The target is a calponin-homology (CH) domain-containing protein from Euteleostomi.

Target sequence: MLLDWCRAKTRGYEHVDIQNFSSSWSDGMAFCALVHHFFPEAFDYSQLSPQDRRRNFEVAFSAAETHAECPQLLDVEDMVRMKEPDWKCVYTYIQEFYRCLVQKGLVKTKKS

Starting minibinder sequence: NNDEIIIKIIQKIMAILAKLITAVNKLMRERKEDDDDDDDDEGRILQRLYEIALELYIELAEMLEKLEQ

Structure prediction before any mutation:
Amino acid sequence: MLLDWCRAKTRGYEHVDIQNFSSSWSDGMAFCALVHHFFPEAFDYSQLSPQDRRRNFEVAFSAAETHAECPQLLDVEDMVRMKEPDWKCVYTYIQEFYRCLVQKGLVKTKKS
Amino acid sequence: NNDEIIIKIIQKIMAILAKLITAVNKLMRERKEDDDDDDDDEGRILQRLYEIALELYIELAEMLEKLEQ
């Protein structure tokens, strides 16, 4: 399940406790933690703050596009403007991020 | 092989659907912000398109998981 995957990959990241695809992603820290897990050289996670939502979205989406070739499907200004993001759009983005990682060989799949 | 070809096709469709899903969501949100006409036919068509696209996207993701296992 994609949610459990997100939880596992962000374990130990400060300010992150992923419980859903909506409110848990509203400050952008969950996006940053997930991207940083796979690309720790892309940015310094310890320099991020949950209060700086715009920066968090910009850092995460830019790093995902640069390093995973995951297109920026979510607009930073829209994410900042919304009190709580639409879970369907977050799910879609994260699923695309997952798929891009599989294509790059950074996430292993098992044969059935 | 056939599985590799099918996987690539599904991945391409999913990438297109993801762009469609997020684009339609943005348009639906902008209509609500700019217009208090929430019950017109265009709004209902956009909602329906969004739901169909998302349902197909999820089904394709499940198919992809099965093919990769």
């Amino acid at each position: 399940m994609l949610l459990d995957w997100c939880r596992a990959k962000t374990r130990g990241y400060e300010h992150v406790d992923i419980q859903n695809f909506s409110s848990s992603w509203s400050d952008g820290m969950a996006f940053c933690a997930l991207v940083h897990h796979f690309f720790p050289e892309a940015f310094d996670y310890s320099q991020l703050s949950p209060q700086d939502r715009r920066r968090n979205f910009e850092v995460a989406f830019s790093a995902a596009e640069t390093h995973a070739e995951c297109p920026q499907l979510l607009d930073v200004e829209d994410m900042v403007r919304m009190k709580e993001p639409d879970w369907k759009c977050v799910y879609t983005y994260i699923q695309e991020f997952y798929r891009c990682l599989v294509q790059k060989g950074l996430v292993k799949t098992k044969k059935s | 092989n056939n599985d590799e070809i099918i996987i690539k096709i599904i991945q391409k469709i999913m990438a297109i659907l993801a762009k469609l899903i997020t684009a339609v969501n943005k348009l639906m949100r902008e209509r609500k912000e700019d217009d208090d006409d929430d019950d017109d036919d265009e709004g209902r068509i956009l909602q329906r398109l969004y739901e169909i696209a998302l349902e197909l996207y999820i089904e394709l993701a499940e198919m992809l998981e099965k093919l990769e296992q």

All structures and effects described here come from computation, not from experiment.

The first mutant is R29Y/Y50D. Binder Arg29, in helix 1, forms a salt bridge with target Asp78 and lies against Met82, while binder Tyr50, in helix 2, hydrogen-bonds to target Asp86 and rests on Lys88. Predicted affinity decreases relative to the starting design, and the binder cannot be placed reliably. Losing the salt bridge or bringing a negative charge near Asp86 could each be responsible.

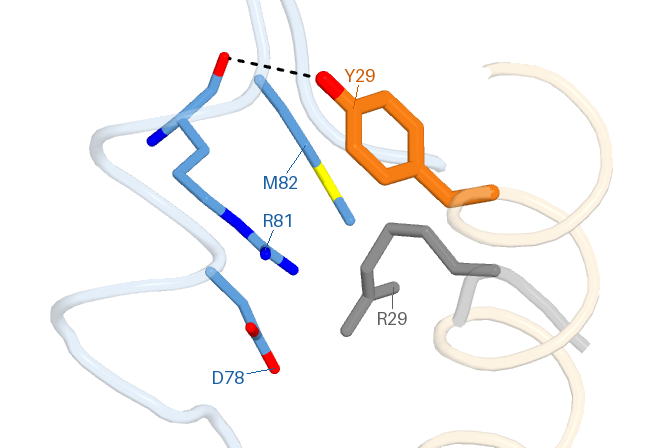
R29Y beside target Asp78, Arg81 and Met82, with the old side chain in gray, the new one in orange and target residues in blue. These views use one predicted model apiece and draw its polar contacts as dashes; the text follows the consensus of the predictions, so the two can differ.

Y57N replaces a helix 2 tyrosine that lies against target Tyr91, Thr92, Gln95 and Glu96, hydrogen-bonding to Glu96 and the Thr92 backbone. The predicted effect is strongly negative, and no dependable binding mode emerges. Asparagine is probably too short to supply either the ring's broad contact or its hydroxyl's reach.

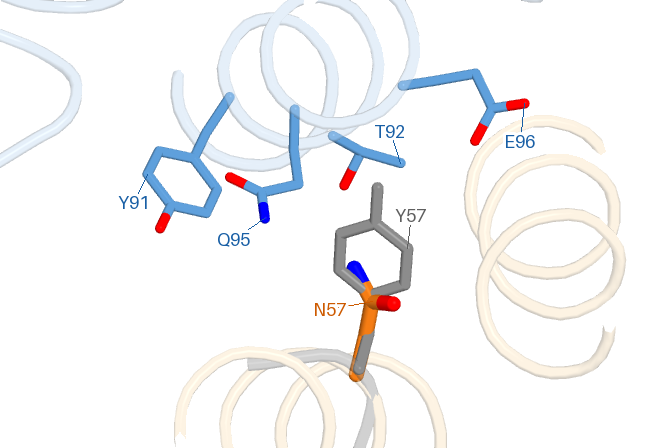
Y57N with target Tyr91, Thr92, Gln95 and Glu96.

R29E/E33D changes the arginine paired with target Asp78 and a helix 1 glutamate that only grazes target Arg81. Predicted affinity decreases sharply, with the binder's placement again uncertain. Repulsion between the new Glu29 and Asp78 is plausible, though this mutant cannot separate the edits.

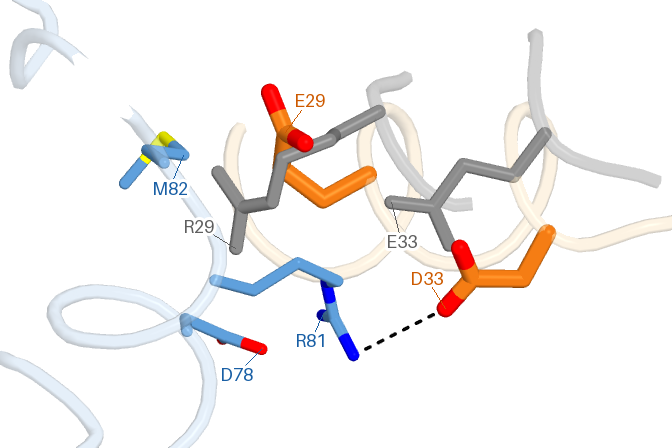
R29E/E33D near target Asp78, Arg81 and Met82.

E65W alters a helix 2 glutamate with no consistent target contact. Predicted affinity increases, and this mutant replaces the starting design as the running best. The tryptophan settles against target Met1, Leu2 and Tyr98 and hydrogen-bonds to Gln95. Its indole probably covers a hydrophobic patch that glutamate left unused, while also offering a hydrogen-bond donor.

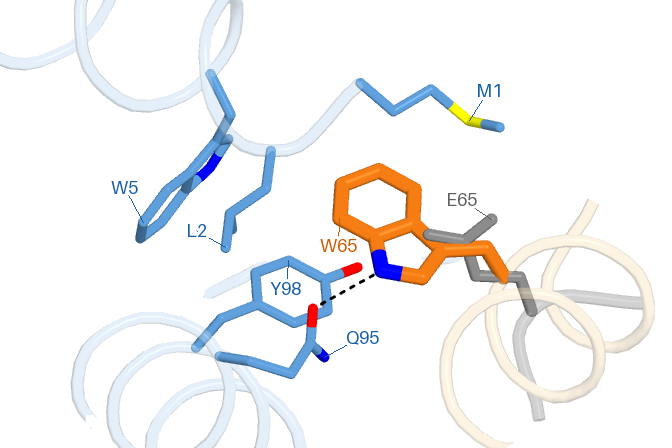
E65W among target Met1, Leu2, Trp5, Gln95 and Tyr98.

N1S/Q69N edits both ends of the binder, where Asn1 has no regular partner and Gln69 just brushes target Lys110. The predicted effect is positive, so both edits are kept. Ser1 remains free, while Asn69 makes a backbone hydrogen bond to Lys110. That bond may steady the binder's C-terminus, although neither edit is tested alone.

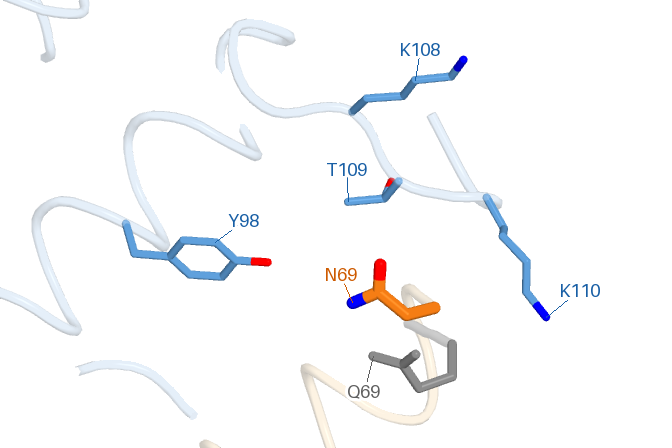
Q69N with target Tyr98, Lys108, Thr109 and Lys110.

In K19Q/E33S/N69P, the outgoing Lys19 of helix 1 touches target Leu73, Glu33 now forms a salt bridge with target Arg81, and Asn69 bonds to target Lys110. Predicted affinity decreases. Gln19 still meets Leu73, but Ser33 and Pro69 find no partners, and the salt bridge from binder Asp3 to target Lys111 disappears. Proline's restricted backbone may suit this terminus poorly, though the other edits could contribute.

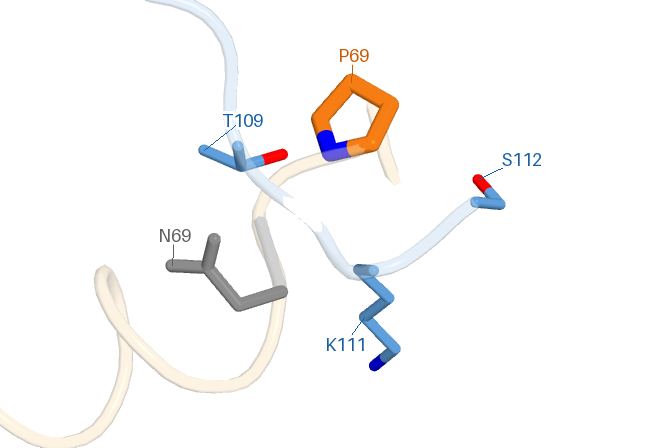
N69P near target Thr109, Lys111 and Ser112, with the old binder superimposed on the new pose.

A15L/A18P changes two helix 1 alanines: Ala15 is at the fringe of target Glu96 and Arg99, and Ala18 sits against Glu96. The predicted effect is negative. Leu15 reaches Arg99 and Pro18 touches Leu73 and Glu96, but the binder shifts, separating its Gln11 from target Gln103 and its Met14 from Arg99. Proline may distort the helix, or leucine may crowd the site.

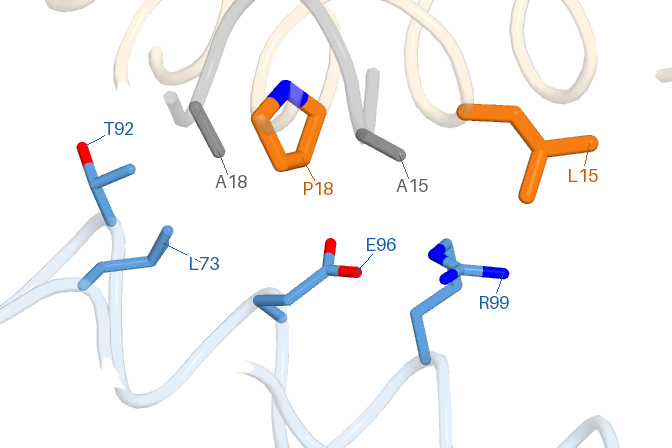
A18P and A15L facing target Leu73, Thr92, Glu96 and Arg99.

A18S/E33R/E68Y replaces the alanine against target Glu96, the glutamate paired with target Arg81, and helix 2 Glu68, which touches target Thr109 and shares a backbone hydrogen bond with Lys110. There is a large decrease in predicted affinity. Ser18 bonds to Glu96 and Tyr68 adds contact with Tyr98 and Val102, while Arg33 has no partner. The binder also moves, its Thr22 leaving target Leu73 and Cys89 and its Asn25 leaving Asp86. These losses may outweigh the local gains.

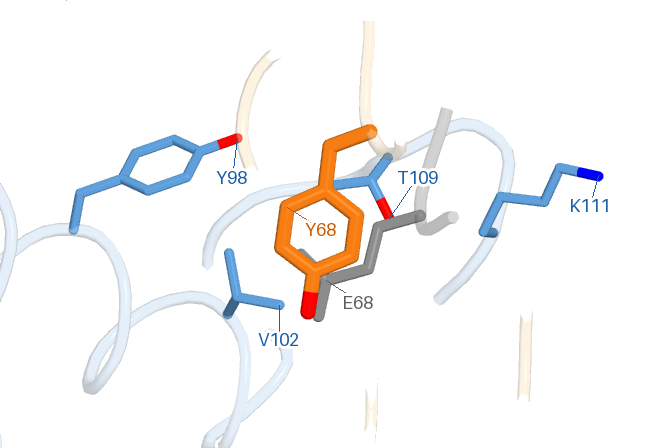
E68Y with target Tyr98, Val102, Thr109 and Lys111.

E33D, on its own, shortens the side chain that pairs with target Arg81. Predicted affinity is essentially unchanged, and the running best stays. Asp33 makes no lasting contact, so this salt bridge appears dispensable. That points to R29E as the likelier cause of the drop with R29E/E33D.

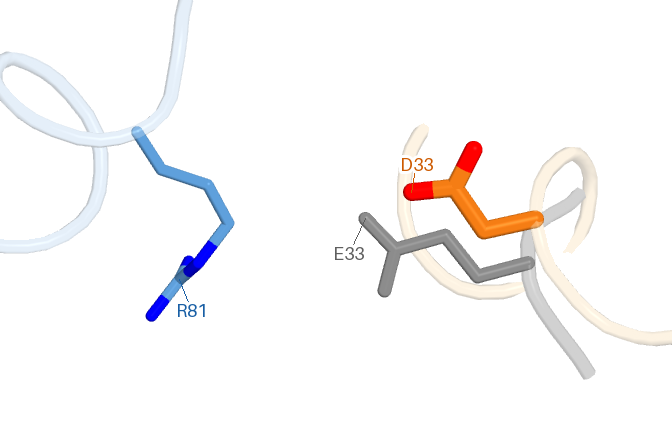
E33D beside target Arg81.

K19E/N25G/A61I changes Lys19 on target Leu73, helix 1 Asn25, which bonds to target Asp86 and touches Cys89, and helix 2 Ala61, which sits against target Gln95. The predicted effect is strongly negative, and no trustworthy complex is obtained. Glycine could loosen the helix, isoleucine could overfill a tight space, and glutamate adds negative charge near an acidic surface; their shares are unknown.

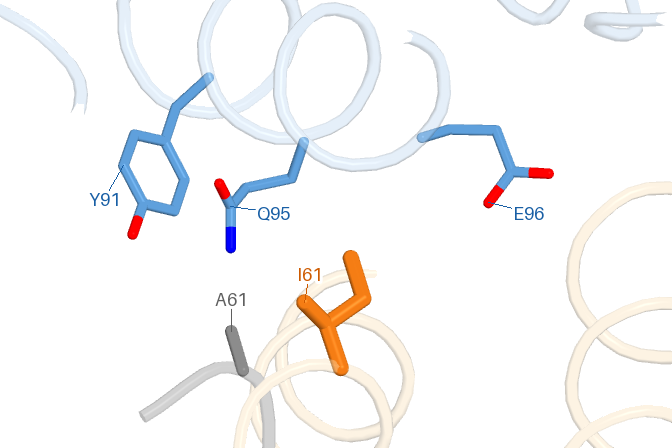
A61I near target Tyr91, Gln95 and Glu96.

I21S replaces a helix 1 isoleucine that scarcely reaches target Thr92. Predicted affinity decreases. Ser21 has no steady partner, and binder Gln11 and Met14 lose their contacts with target Gln103 and Arg99, although binder Glu55 gains a salt bridge to target Lys88. The isoleucine may support the binder's own core and so help position helix 1.

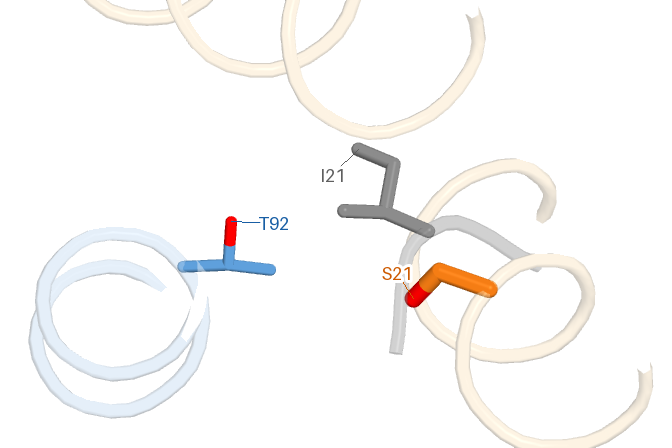
I21S opposite target Thr92.

A15T edits the alanine at the fringe of target Glu96 and Arg99. Predicted affinity increases, giving a new running best. Thr15 hydrogen-bonds to Glu96, while target Arg99 gains hydrogen bonds from binder Gln11 and a salt bridge from binder Glu68. A small hydroxyl-bearing side chain seems well matched to this charged spot.

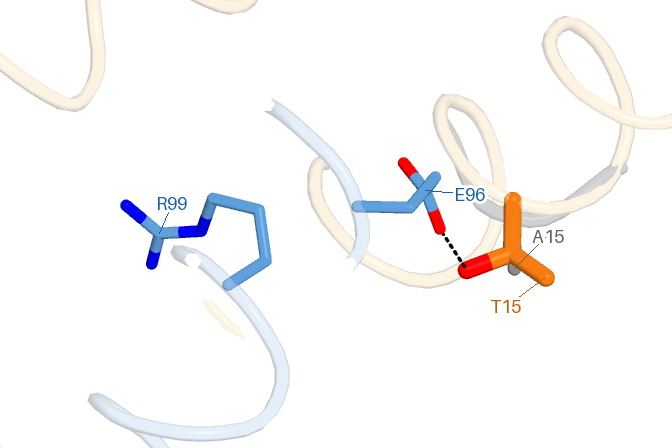
A15T with target Glu96 and Arg99.

Y50K/Y57F/E68I changes Tyr50 on target Lys88, Tyr57 with its bonds to target Thr92 and Glu96, and Glu68, which engages target Arg99, Thr109 and Lys110. Predicted affinity decreases steeply. Lys50 only skims Cys89, Phe57 loses both the hydrogen bonds and the Tyr91 contact, and Ile68 trades Arg99 for Tyr98 and Val102 as the binder shifts. The missing hydroxyl at 57 is a plausible contributor, but it is not isolated.

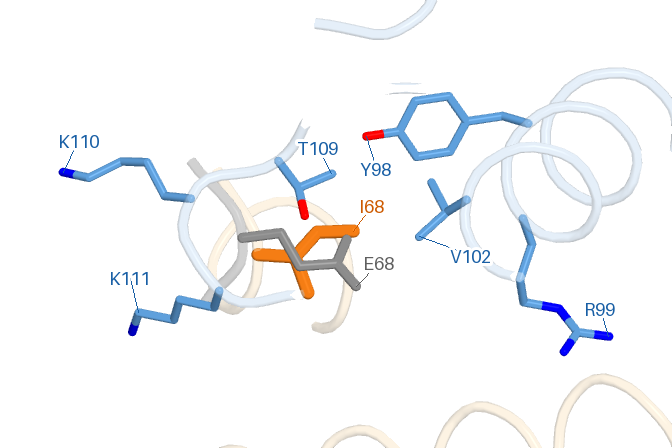
E68I amid target Tyr98, Arg99, Val102, Thr109, Lys110 and Lys111.

I13K/E68L combines an edit at helix 1 Ile13, which has no regular target contact, with replacement of the glutamate paired with target Arg99. The predicted effect is negative. Lys13 stays clear of the target, and Leu68 gives up the salt bridge but touches Val102 and Thr109. The binder repositions, breaking the bond from its Gln11 to target Gln103. Lysine may disturb the binder's own packing, though the contacts do not settle the cause.

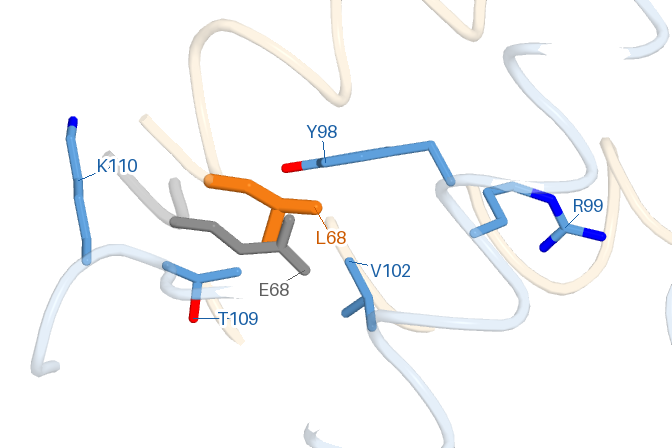
E68L with target Tyr98, Arg99, Val102, Thr109 and Lys110.

Q11N/E33D/E68L changes helix 1 Gln11, which bonds to target Arg99 and Gln103, along with the glutamates paired with target Arg81 and Arg99. Predicted affinity increases, and all three edits carry forward. Asn11 bonds to Arg99 through both backbone and side chain, binder Thr15 switches from Glu96 to Arg99, and Asp33 is unpaired. Leu68 again meets Val102 and Thr109. Since E68L appears in mutants with opposite outcomes, its accompanying edits probably matter; here Asn11 and Thr15 may satisfy Arg99 while leucine covers a nonpolar surface.

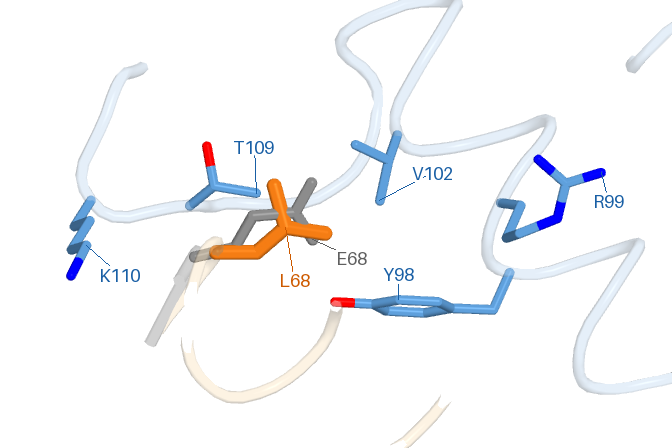
E68L beside target Tyr98, Arg99, Val102, Thr109 and Lys110.

D3E/L54G alters helix 1 Asp3, currently without a steady partner, and helix 2 Leu54, which rests on target Lys88. The predicted effect is positive, and this becomes the running best. Glu3 forms a salt bridge with target Lys111, while Gly54 hardly touches Lys88. Binder Tyr50 regains its bond to target Asp86, and binder Ile58 and Ala61 meet target Trp87 and Tyr91, respectively. Removing bulk may let helix 2 sit closer, though the salt bridge could also explain the gain.

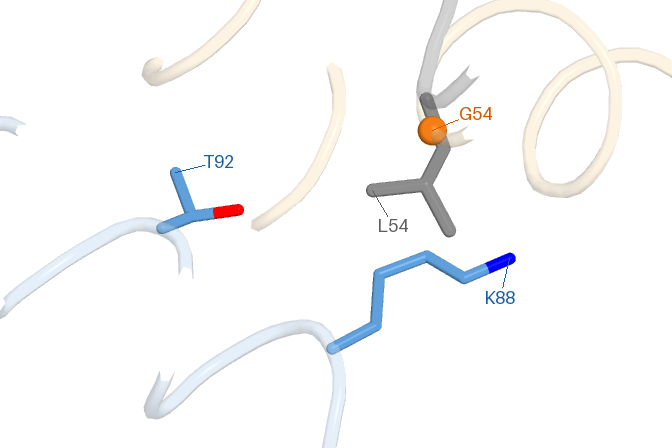
L54G facing target Lys88 and Thr92.

N25W/G54Y/Y57H replaces Asn25 on target Cys89, the glycine near target Lys88, and the tyrosine spanning target Tyr91 to Glu96. Predicted affinity decreases greatly. Trp25 spreads over Asp78, Met82, Asp86 and Cys89, and Tyr54 over Trp87, Lys88 and Tyr91. However, His57 retains only Thr92 and Gln95, without hydrogen bonds, and binder Ile58 and Ala61 lose Trp87 and Tyr91. The added bulk may prop the helices away, compounding the loss of Tyr57.

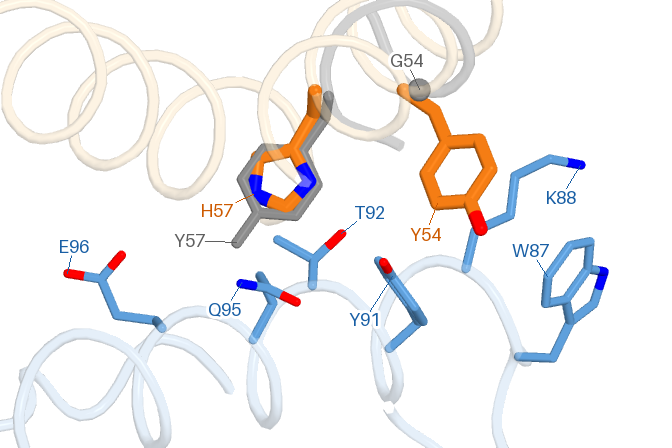
Y57H and G54Y with target Trp87, Lys88, Tyr91, Thr92, Gln95 and Glu96.

E4D/K26R edits helix 1 at Glu4, which has no consistent partner, and Lys26, which forms a salt bridge with target Asp78. The predicted effect is neutral, and neither edit is kept. Asp4 pairs with target Lys111, while Arg26 is left at the margin of Asp78. The gain and loss may cancel, or both may matter little.

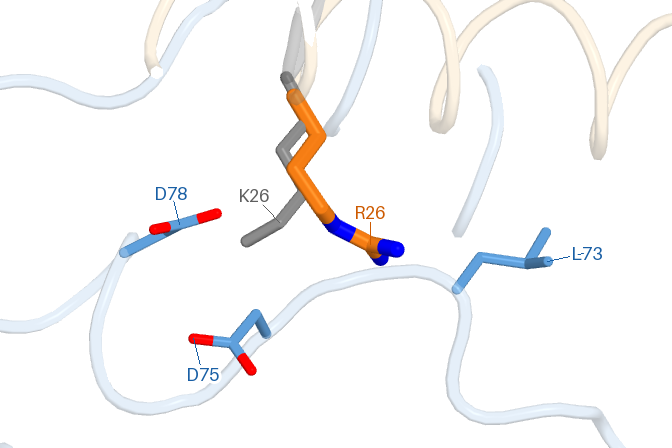
K26R near target Leu73, Asp75 and Asp78.

Y50R/I58W changes Tyr50, which bonds to target Asp86 and rests on Lys88, and Ile58, which lies against target Trp87 and Tyr91. A large decrease in predicted affinity follows. Arg50 forms a salt bridge with Asp86 but leaves Lys88, and Trp58 touches the same residues as isoleucine. Farther away, binder Lys26, Trp65 and Asn69 lose their contacts with target Asp78, Trp5 and Tyr98, respectively. Either larger side chain may disturb how the binder sits.

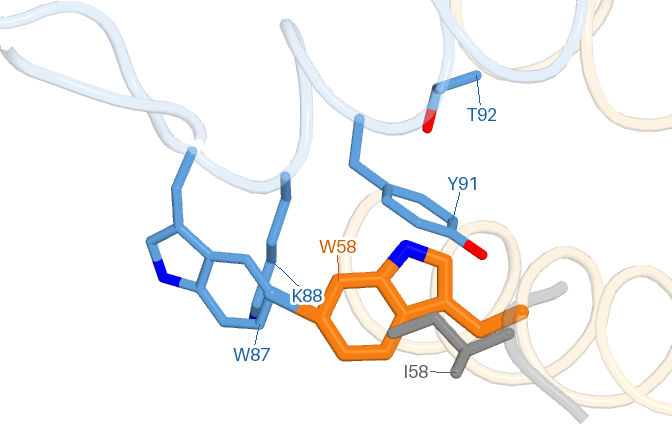
I58W with target Trp87, Lys88, Tyr91 and Thr92.

The best design overall carries N1S/D3E/Q11N/A15T/E33D/L54G/E65W/E68L/Q69N. Its interface is modelled with confidence, and its predicted affinity is far higher than that of the starting design.

Final sequence: SNEEIIIKIINKIMTILAKLITAVNKLMRERKDDDDDDDDDEGRILQRLYEIAGELYIELAEMLWKLLN

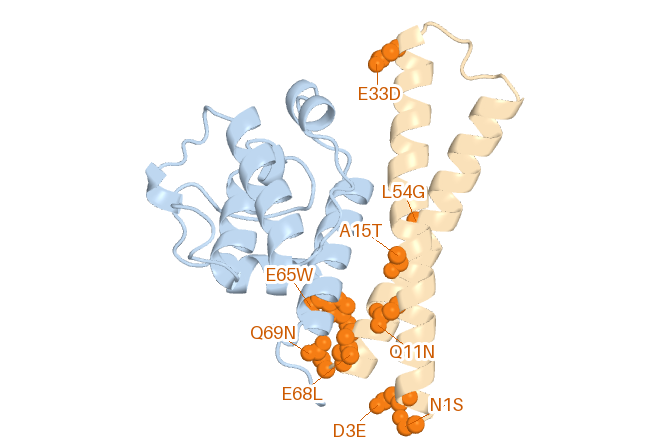
The final complex, with the target in pale blue, the binder in pale orange and side chains that differ from the start as orange spheres.

The predictions favor two aromatic anchors on binder helix 2, each supported by a single-edit mutant. Tyrosine at 57 covers target Tyr91, Thr92, Gln95 and Glu96 and supplies hydrogen bonds, while tryptophan at 65 covers target Met1, Leu2, Trp5 and Tyr98. Combined edits give weaker support for tyrosine at 50 against target Asp86 and Lys88, little bulk at 54 and 61, and isoleucine at 58. Leucine at 68 suits target Val102 in some settings.

On helix 1, the predictions favor compact polar residues facing target Arg99, namely threonine at 15 and, less certainly, asparagine at 11. They also favor arginine at 29 opposite target Asp78 and retention of the isoleucine at 21. An acidic residue near the N-terminus can reach target Lys111, whereas the salt bridge to target Arg81 appears optional.

The changes to avoid are replacing Tyr57 and, on evidence from combined edits, replacing Tyr50 or Arg29, putting proline in helix 1, and adding bulk that displaces the helices. New local contacts often accompany lower predicted affinity when established contacts elsewhere are lost.